Nanobody mutations against an Arcanobacterium DUF3263 domain-containing protein

Target sequence: MESVEKDNPNQLTSIEEKVLTIEESWWKLAPTKDRAITQELGISPMKYYIILSRMLEDKRVWKAKPVLVDRLRRLRDAKADERQLRR

Starting nanobody (VHH) sequence: QVQLQESGGGTVQPGGSLKLSCSAAPEITRRAITMGWFRQAPGQEREFVAGIYWDDGSTYYADSVKGRFTISRDNAMNAVYLQMNSVKAEDTAVYYCAAEVLDLDSEVLKSIFYWGQGTQVTVSS

Co-folded model of the target and the binder:
Amino acid sequence: MESVEKDNPNQLTSIEEKVLTIEESWWKLAPTKDRAITQELGISPMKYYIILSRMLEDKRVWKAKPVLVDRLRRLRDAKADERQLRR
Amino acid sequence: QVQLQESGGGTVQPGGSLKLSCSAAPEITRRAITMGWFRQAPGQEREFVAGIYWDDGSTYYADSVKGRFTISRDNAMNAVYLQMNSVKAEDTAVYYCAAEVLDLDSEVLKSIFYWGQGTQVTVSS
């Protein structure tokens, strides 16, 4: 039976759904977050964080997990503010 | 310099209770995403026990401890606690306080984990 993911512009890809699951509950999957990332996605942690950073700007992702995305956006913004103060 | 310091470990009988504490340096809690507890029994990998999001205080637990252990915090004291109730032999382990904090030197939203030295909990008749 075929999937029709291409007809739903709000649908997340399998990779995107796995990224959100890891952010929410990686401790259920592996002893460390990096191991959960490589185990579940087969990509480097750096590539994972690049994908995550792009996902934070996407309204589709926010609609799927608004509390998680809002938390991650606040952390990103707090990091930017803290880096400015250190300079 | 001590960034995370555990205390409260010891010997407890099955069915008993014990409370663990973790004191964190202010720079840890200022950047904290989550804080919590992991444990490691002899011959086993380190496993997650309980965590708390530092921004809103919401908590989450490993299935093996849900209903028996309670994580809590004191923001003013930069402290995290683990109340262990109804303990079992399987809870015998070294318990580590952990903090997931923002990596300020990374260009992406990446985190660093800090670990305490561990405190031994032994469940013994």

The site on this DUF3263 protein is mostly helical. The target offers a pair of tryptophans, Trp26 and Trp27, followed by a loop carrying Pro31 and Thr32, and further hydrophobic surface at Tyr49 and Leu75. Much of the rest is basic, including Lys33, Arg71, Lys79, Arg83 and Arg86. Residues are numbered sequentially along each chain, without an antibody numbering scheme.

Nothing here is measured; all structures and outcomes are computed predictions. Each mutant is made from the best design so far, called the reference, and compared with it.

Binding to the target, given L102M, is predicted to rise. In the binder's CDR3, Leu102 lies against target Leu75 and Lys79, while the methionine keeps only Lys79. A flexible, unbranched side chain may fit more easily here, but the contacts do not explain the gain. This mutant becomes the reference.

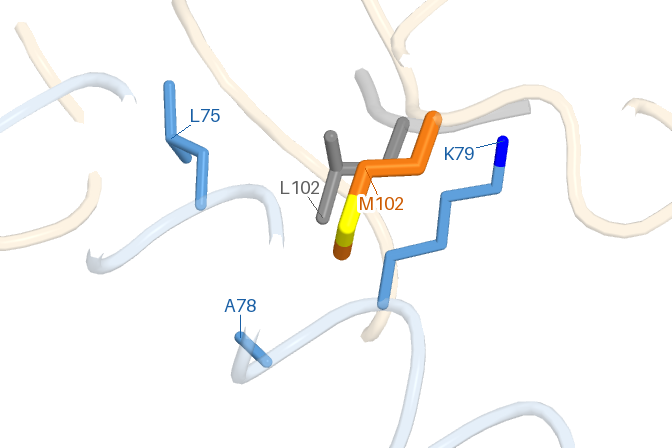
L102M beside target Leu75, Ala78 and Lys79, with the old side chain gray, the new one orange and target residues blue. Throughout, dashed lines are the polar contacts of just the one model drawn; the discussion ignores those that don't recur across predictions.

With F113Y, affinity for the target is expected to decrease. The binder's Phe113, in CDR3, rests on target Trp26 and Lys33, and tyrosine holds on to Trp26 alone. The added hydroxyl may keep the ring from settling against the lysine. The mutation is dropped.

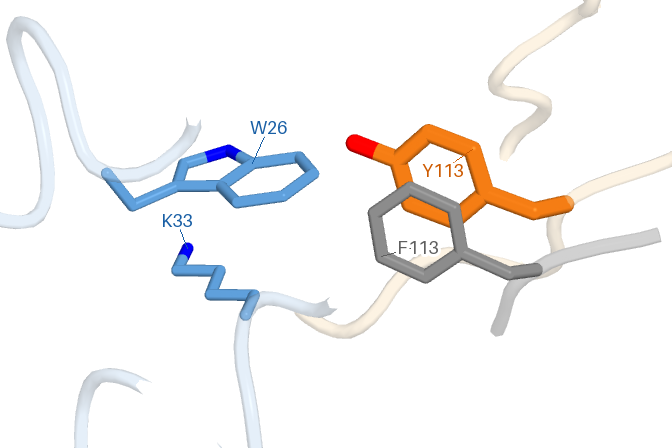
F113Y with target Trp26 and Lys33.

Note on D105N: predicted binding stays put. The binder's Asp105, in CDR3, forms a salt bridge with target Arg86, whereas asparagine only grazes target Arg83. Removing the charge while keeping the shape costs nothing evident, so the bridge seems dispensable. The reference is unchanged.

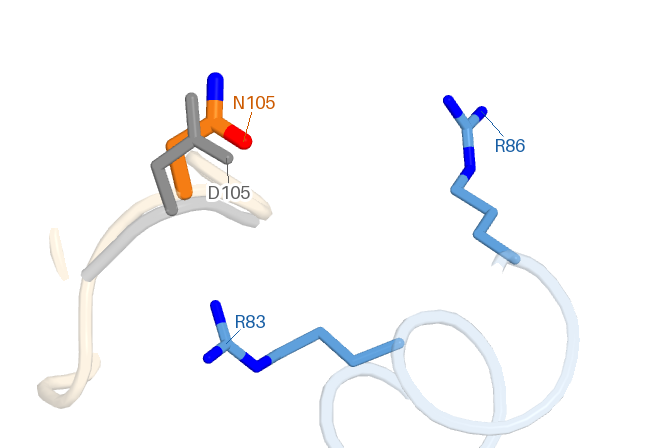
D105N with target Arg83 and Arg86.

Carrying F113Q, the binder is predicted to bind about as before. Glutamine keeps the packing on target Trp26, reaches Thr32, and replaces the ring's packing on Lys33 with a hydrogen bond to that residue's backbone. This looks like an even trade, and the reference keeps Phe113.

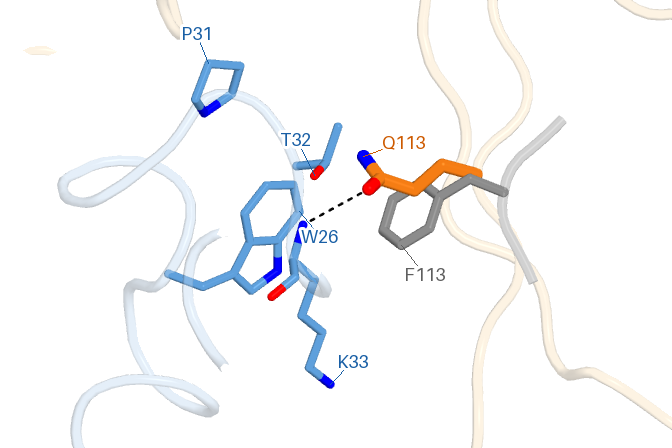
F113Q with target Trp26, Pro31, Thr32 and Lys33.

Computed binding, given Y53F, D105E and F113I together, drops sharply. In the binder's CDR2, Phe53 keeps the tyrosine's contact with target Arg71 and adds Trp27. Binder Glu105 fails to retain the bridge to target Arg86, and binder Ile113 touches target Trp26 but not Lys33. That last loss recalls F113Y, though no single mutation can be blamed. None is kept.

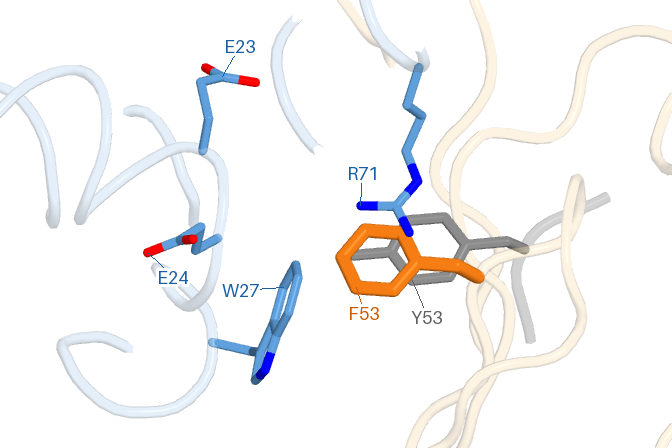
Y53F with target Glu23, Glu24, Trp27 and Arg71.

In the case of D105P, affinity is expected to decrease. Proline gives up the bridge to target Arg86 and just brushes Arg83, as asparagine does without penalty. The cost therefore probably comes from proline's constraint on the CDR3 backbone. Asp105 stays in the binder.

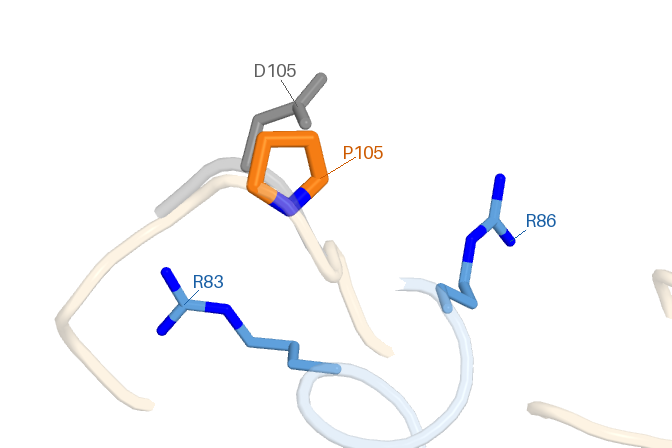
D105P with target Arg83 and Arg86.

Note on D56W: predicted binding goes down steeply. The binder's Asp56, in CDR2, pairs with target Arg71, while tryptophan spreads over target Val67, Leu68 and Arg71. Farther off, the salt bridge from binder Arg30 to target Glu82 disappears. The new packing apparently cannot repay the lost charge pairs, and the reference stands.

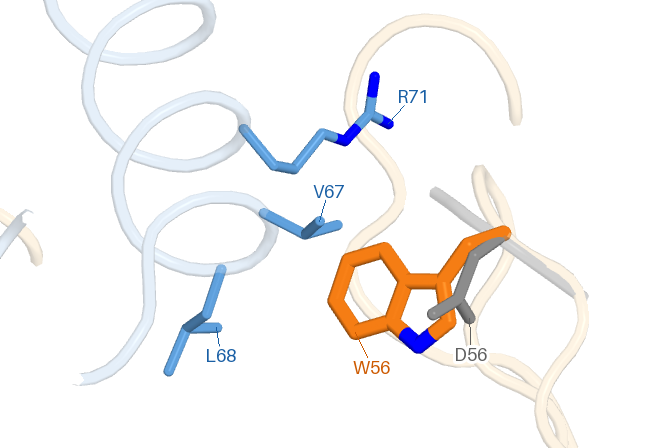
D56W with target Val67, Leu68 and Arg71, the old binder laid onto the new pose.

With T34F, E100L and F113Q in place, the binder is now predicted to bind more readily. Its Thr34, in CDR1, has no steady contact, but phenylalanine there reaches target Trp26 and Trp27. In CDR3, Leu100 exchanges the glutamate's salt bridge with target Lys33 for packing on Trp26 and Lys33. Binder Gln113 lies against target Trp26 and Thr32 and hydrogen bonds to the backbone of Pro31 and Lys33. Fuller burial of the tryptophans is a plausible reason, although the gain belongs to the set. This mutant becomes the reference.

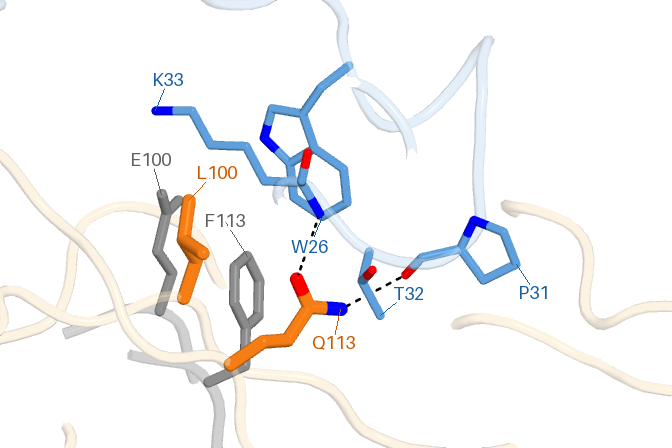
F113Q and E100L with target Trp26, Pro31, Thr32 and Lys33.

Modelled binding, given L100I, D103Y and E107Y, drops by a large margin. The binder's Ile100 keeps target Trp26 but loses Lys33. The new CDR3 tyrosines hardly reach the target, and they cost binder Asp103's backbone hydrogen bond to target Lys79 and binder Glu107's salt bridge with target Arg83. Removing acids beside a basic helix may hurt, but the effects cannot be separated. The set is discarded.

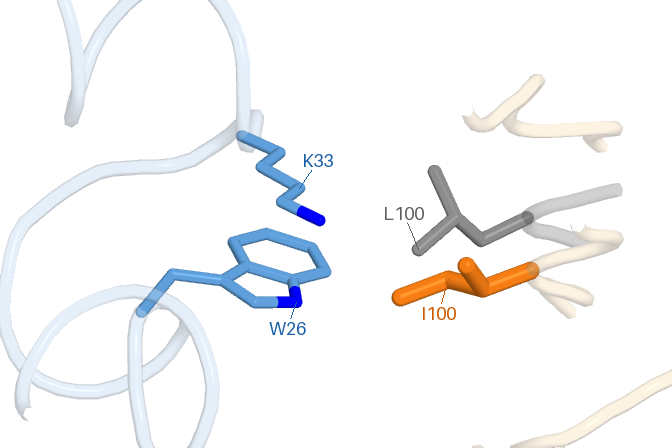
L100I with target Trp26 and Lys33.

With D55S, affinity is expected to increase. The binder's Asp55, in CDR2, leans on target Arg71 and pairs with Arg74, while serine makes no lasting contact. Meanwhile binder Tyr60 gains a hydrogen bond to target Arg71, and the backbone of binder Leu104 gains one to target Arg86. The smaller side chain may free Arg71 to meet the tyrosine, an indirect benefit. This mutant becomes the reference.

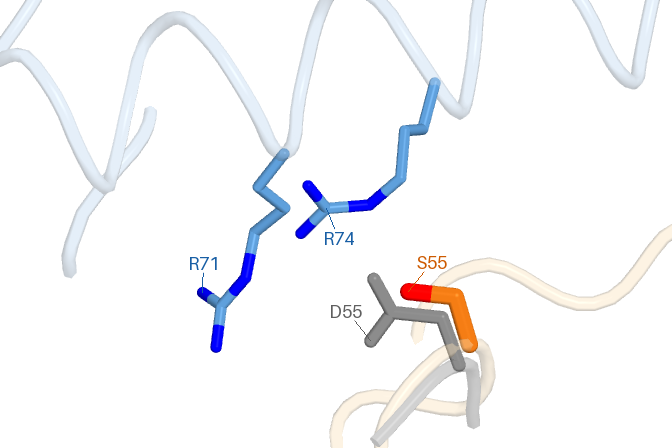
D55S with target Arg71 and Arg74.

Note on D105N in this newer background: computed binding stays put. Again the bridge to target Arg86 gives way to a glancing contact with Arg83, supporting the idea that this charge pair contributes little. The mutation is not carried forward.

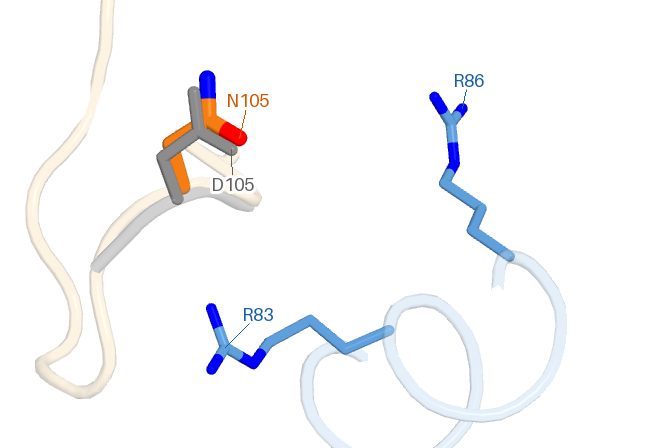
D105N beside target Arg83 and Arg86.

Carrying F34S, the binder is predicted to bind far less readily. Its Phe34 rests on target Trp27, whereas serine has no steady partner. Binder Asp56 and Tyr60 also lose their bonds to target Arg71. The ring thus seems both to cover the tryptophan and to help hold CDR2 in position, and it stays in the reference.

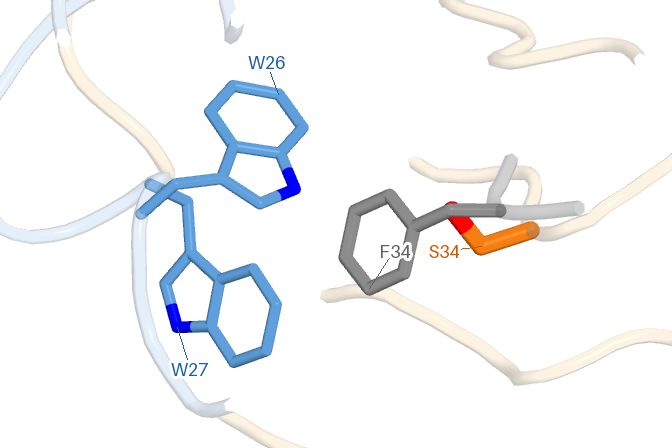
F34S with target Trp26 and Trp27.

Predicted binding, given L109Y, drops sharply. The binder's Leu109, in CDR3, nestles among target Tyr49, Leu52, Leu75 and Arg76, and tyrosine retains only Tyr49. It is probably too long and too polar at its tip for this largely hydrophobic pocket. The leucine is kept.

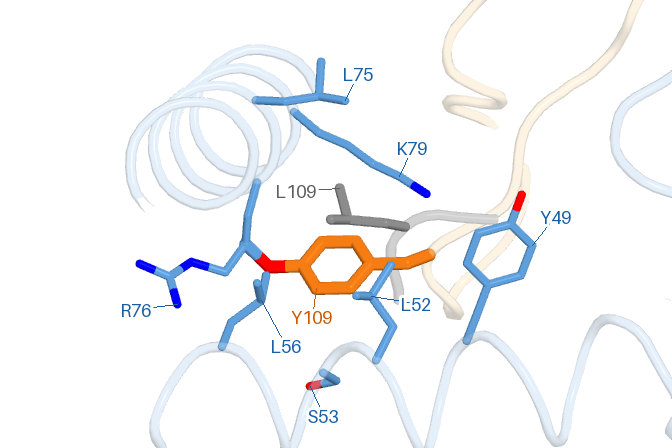
L109Y with target Tyr49, Leu52, Ser53, Leu56, Leu75, Arg76 and Lys79.

In the case of I33T, D103K and D105G, affinity is expected to decrease greatly. In the binder's CDR1, Ile33 sits against target Leu75, while threonine only skims Leu72 and Leu75. Binder Lys103 and Gly105 make no steady contact, losing the links to target Lys79 and Arg86, and the whole binder shifts on the target. Poorer packing, a positive charge near a basic helix and a looser loop could each contribute. The reference is unchanged.

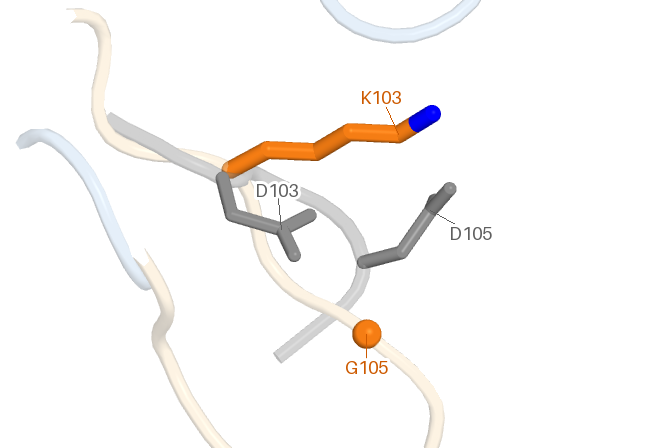
D103K and D105G, the old binder laid onto the new pose, with no target residue near enough to draw.

Note on L100D: modelled binding goes down. The binder's Leu100 covers target Trp26 and Lys33, but aspartate touches only Trp26 and forms no salt bridge with the lysine. A short, charged side chain is likely a poor partner for the aromatic surface, and the mutation is dropped.

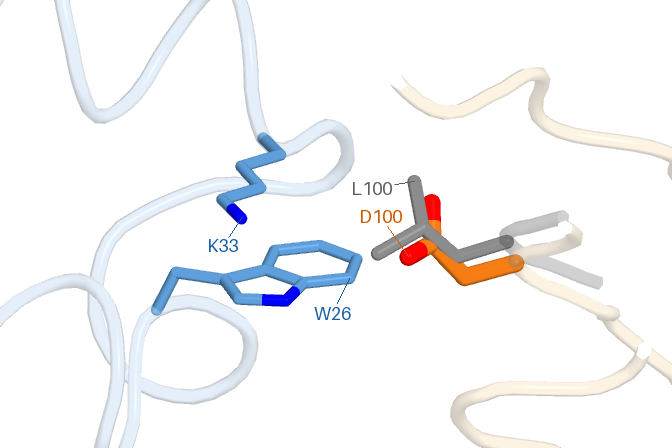
L100D with target Trp26 and Lys33.

With D56Y in place, the binder is predicted to bind less readily. Tyrosine lies along target Arg71 and hydrogen bonds to Arg74, but Arg71 loses both the aspartate's salt bridge and its hydrogen bond with binder Tyr60. As with tryptophan, an aromatic ring seems a poor substitute for the acid. The binder keeps Asp56.

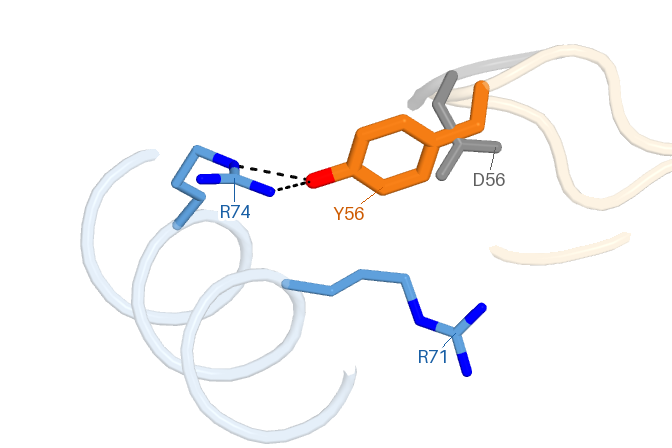
D56Y with target Arg71 and Arg74.

Computed binding, given F34S, S58T and K110E, drops steeply. Binder Ser34 again loses target Trp27, and Thr58 in CDR2 gives up the serine's faint contact with target Arg71. In CDR3, Glu110 rests on target Tyr49 as the lysine does. F34S alone produces a large fall and the same loss of bonds to Arg71, so this says little about the other two mutations. None is kept.

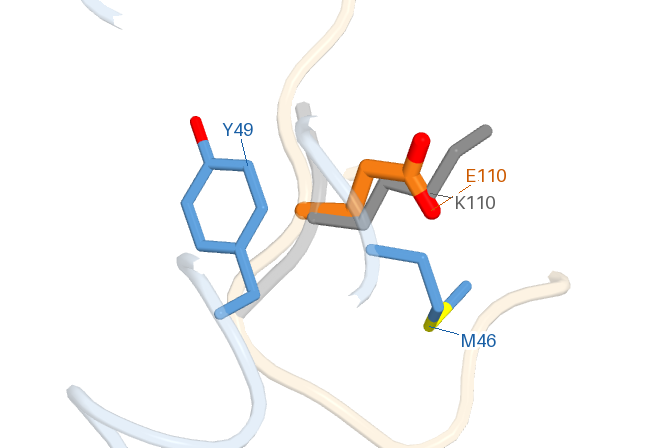
K110E with target Met46 and Tyr49.

With S106W, affinity is expected to stay about level. The binder's Ser106, in CDR3, hydrogen bonds through its backbone to target Lys79 and Arg83. Tryptophan preserves these bonds and adds packing on target Met46 to no clear benefit, suggesting that the backbone does the work here. The reference keeps serine.

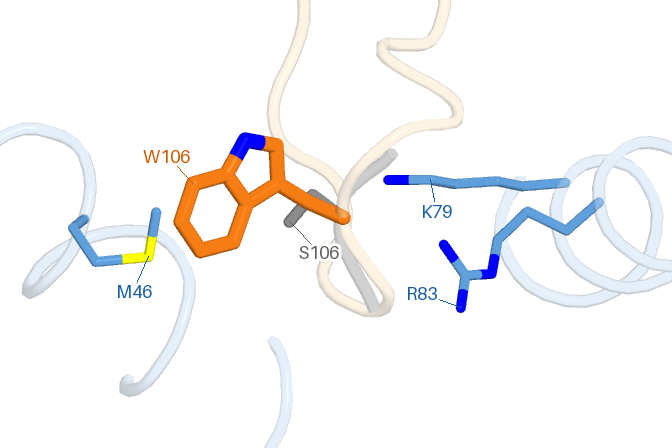
S106W with target Met46, Lys79 and Arg83.

Note on L100I, L109F and K110T: predicted binding goes down. Binder Ile100 again loses target Lys33. Binder Phe109 stays against target Leu52, Leu75 and Arg76 but leaves Tyr49, which binder Thr110 still touches. The pocket may accept phenylalanine more easily than tyrosine, though the accompanying mutations blur that comparison. The set is not kept.

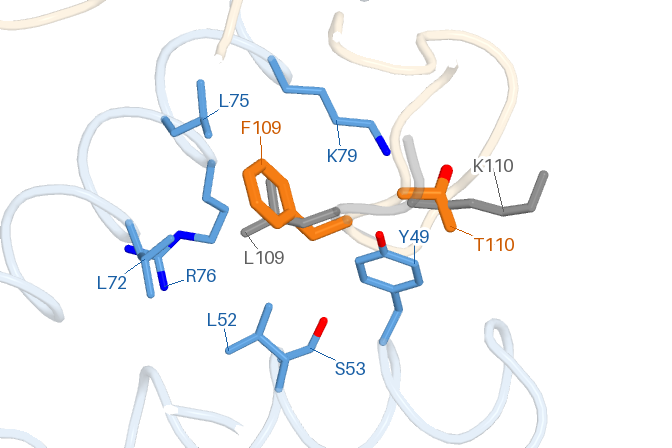
L109F and K110T with target Tyr49, Leu52, Ser53, Leu72, Leu75, Arg76 and Lys79.

The best design overall is the reference carrying T34F, D55S, E100L, L102M and F113Q. It is predicted to bind far better than the starting nanobody, and its interface is modelled with confidence.

Final sequence: QVQLQESGGGTVQPGGSLKLSCSAAPEITRRAIFMGWFRQAPGQEREFVAGIYWSDGSTYYADSVKGRFTISRDNAMNAVYLQMNSVKAEDTAVYYCAALVMDLDSEVLKSIQYWGQGTQVTVSS

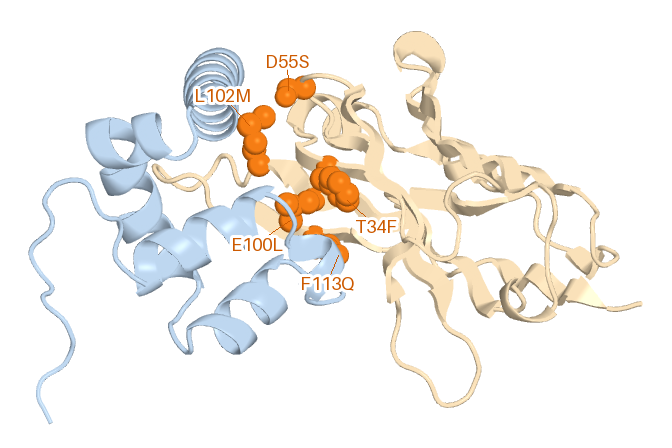
The whole final complex, with the target pale blue, the binder pale orange and side chains that differ from the start as orange spheres.

The predictions favor a binder that covers the target's Trp26 and Trp27 with hydrophobic side chains. On the binder, that means an aromatic ring at 34 and leucine at 100, alongside framework Phe38 and Phe48. Binder position 113 accepts phenylalanine or glutamine, the latter bonding to the backbone of the target's loop. Leucine is favored at binder position 109, in the pocket lined by target Tyr49, Leu52, Leu75 and Arg76, and methionine at binder position 102, beside target Lys79.

Along the basic surface, the predictions favor particular pairings over negative charge in general. Target Arg71 is best served by binder Asp56 and Tyr60, with a small neutral serine at binder position 55. Target Lys79, Arg83 and Arg86 are held in good part by the CDR3 backbone, and the binder tolerates asparagine at 105 or tryptophan at 106. The binder changes to avoid are serine at 34, aromatics at 56, aspartate at 100, proline at 105, and tyrosine at 109 or 113. Replacing binder Ile33, Asp103 or Glu107 also calls for caution, though that evidence comes only from combined mutations.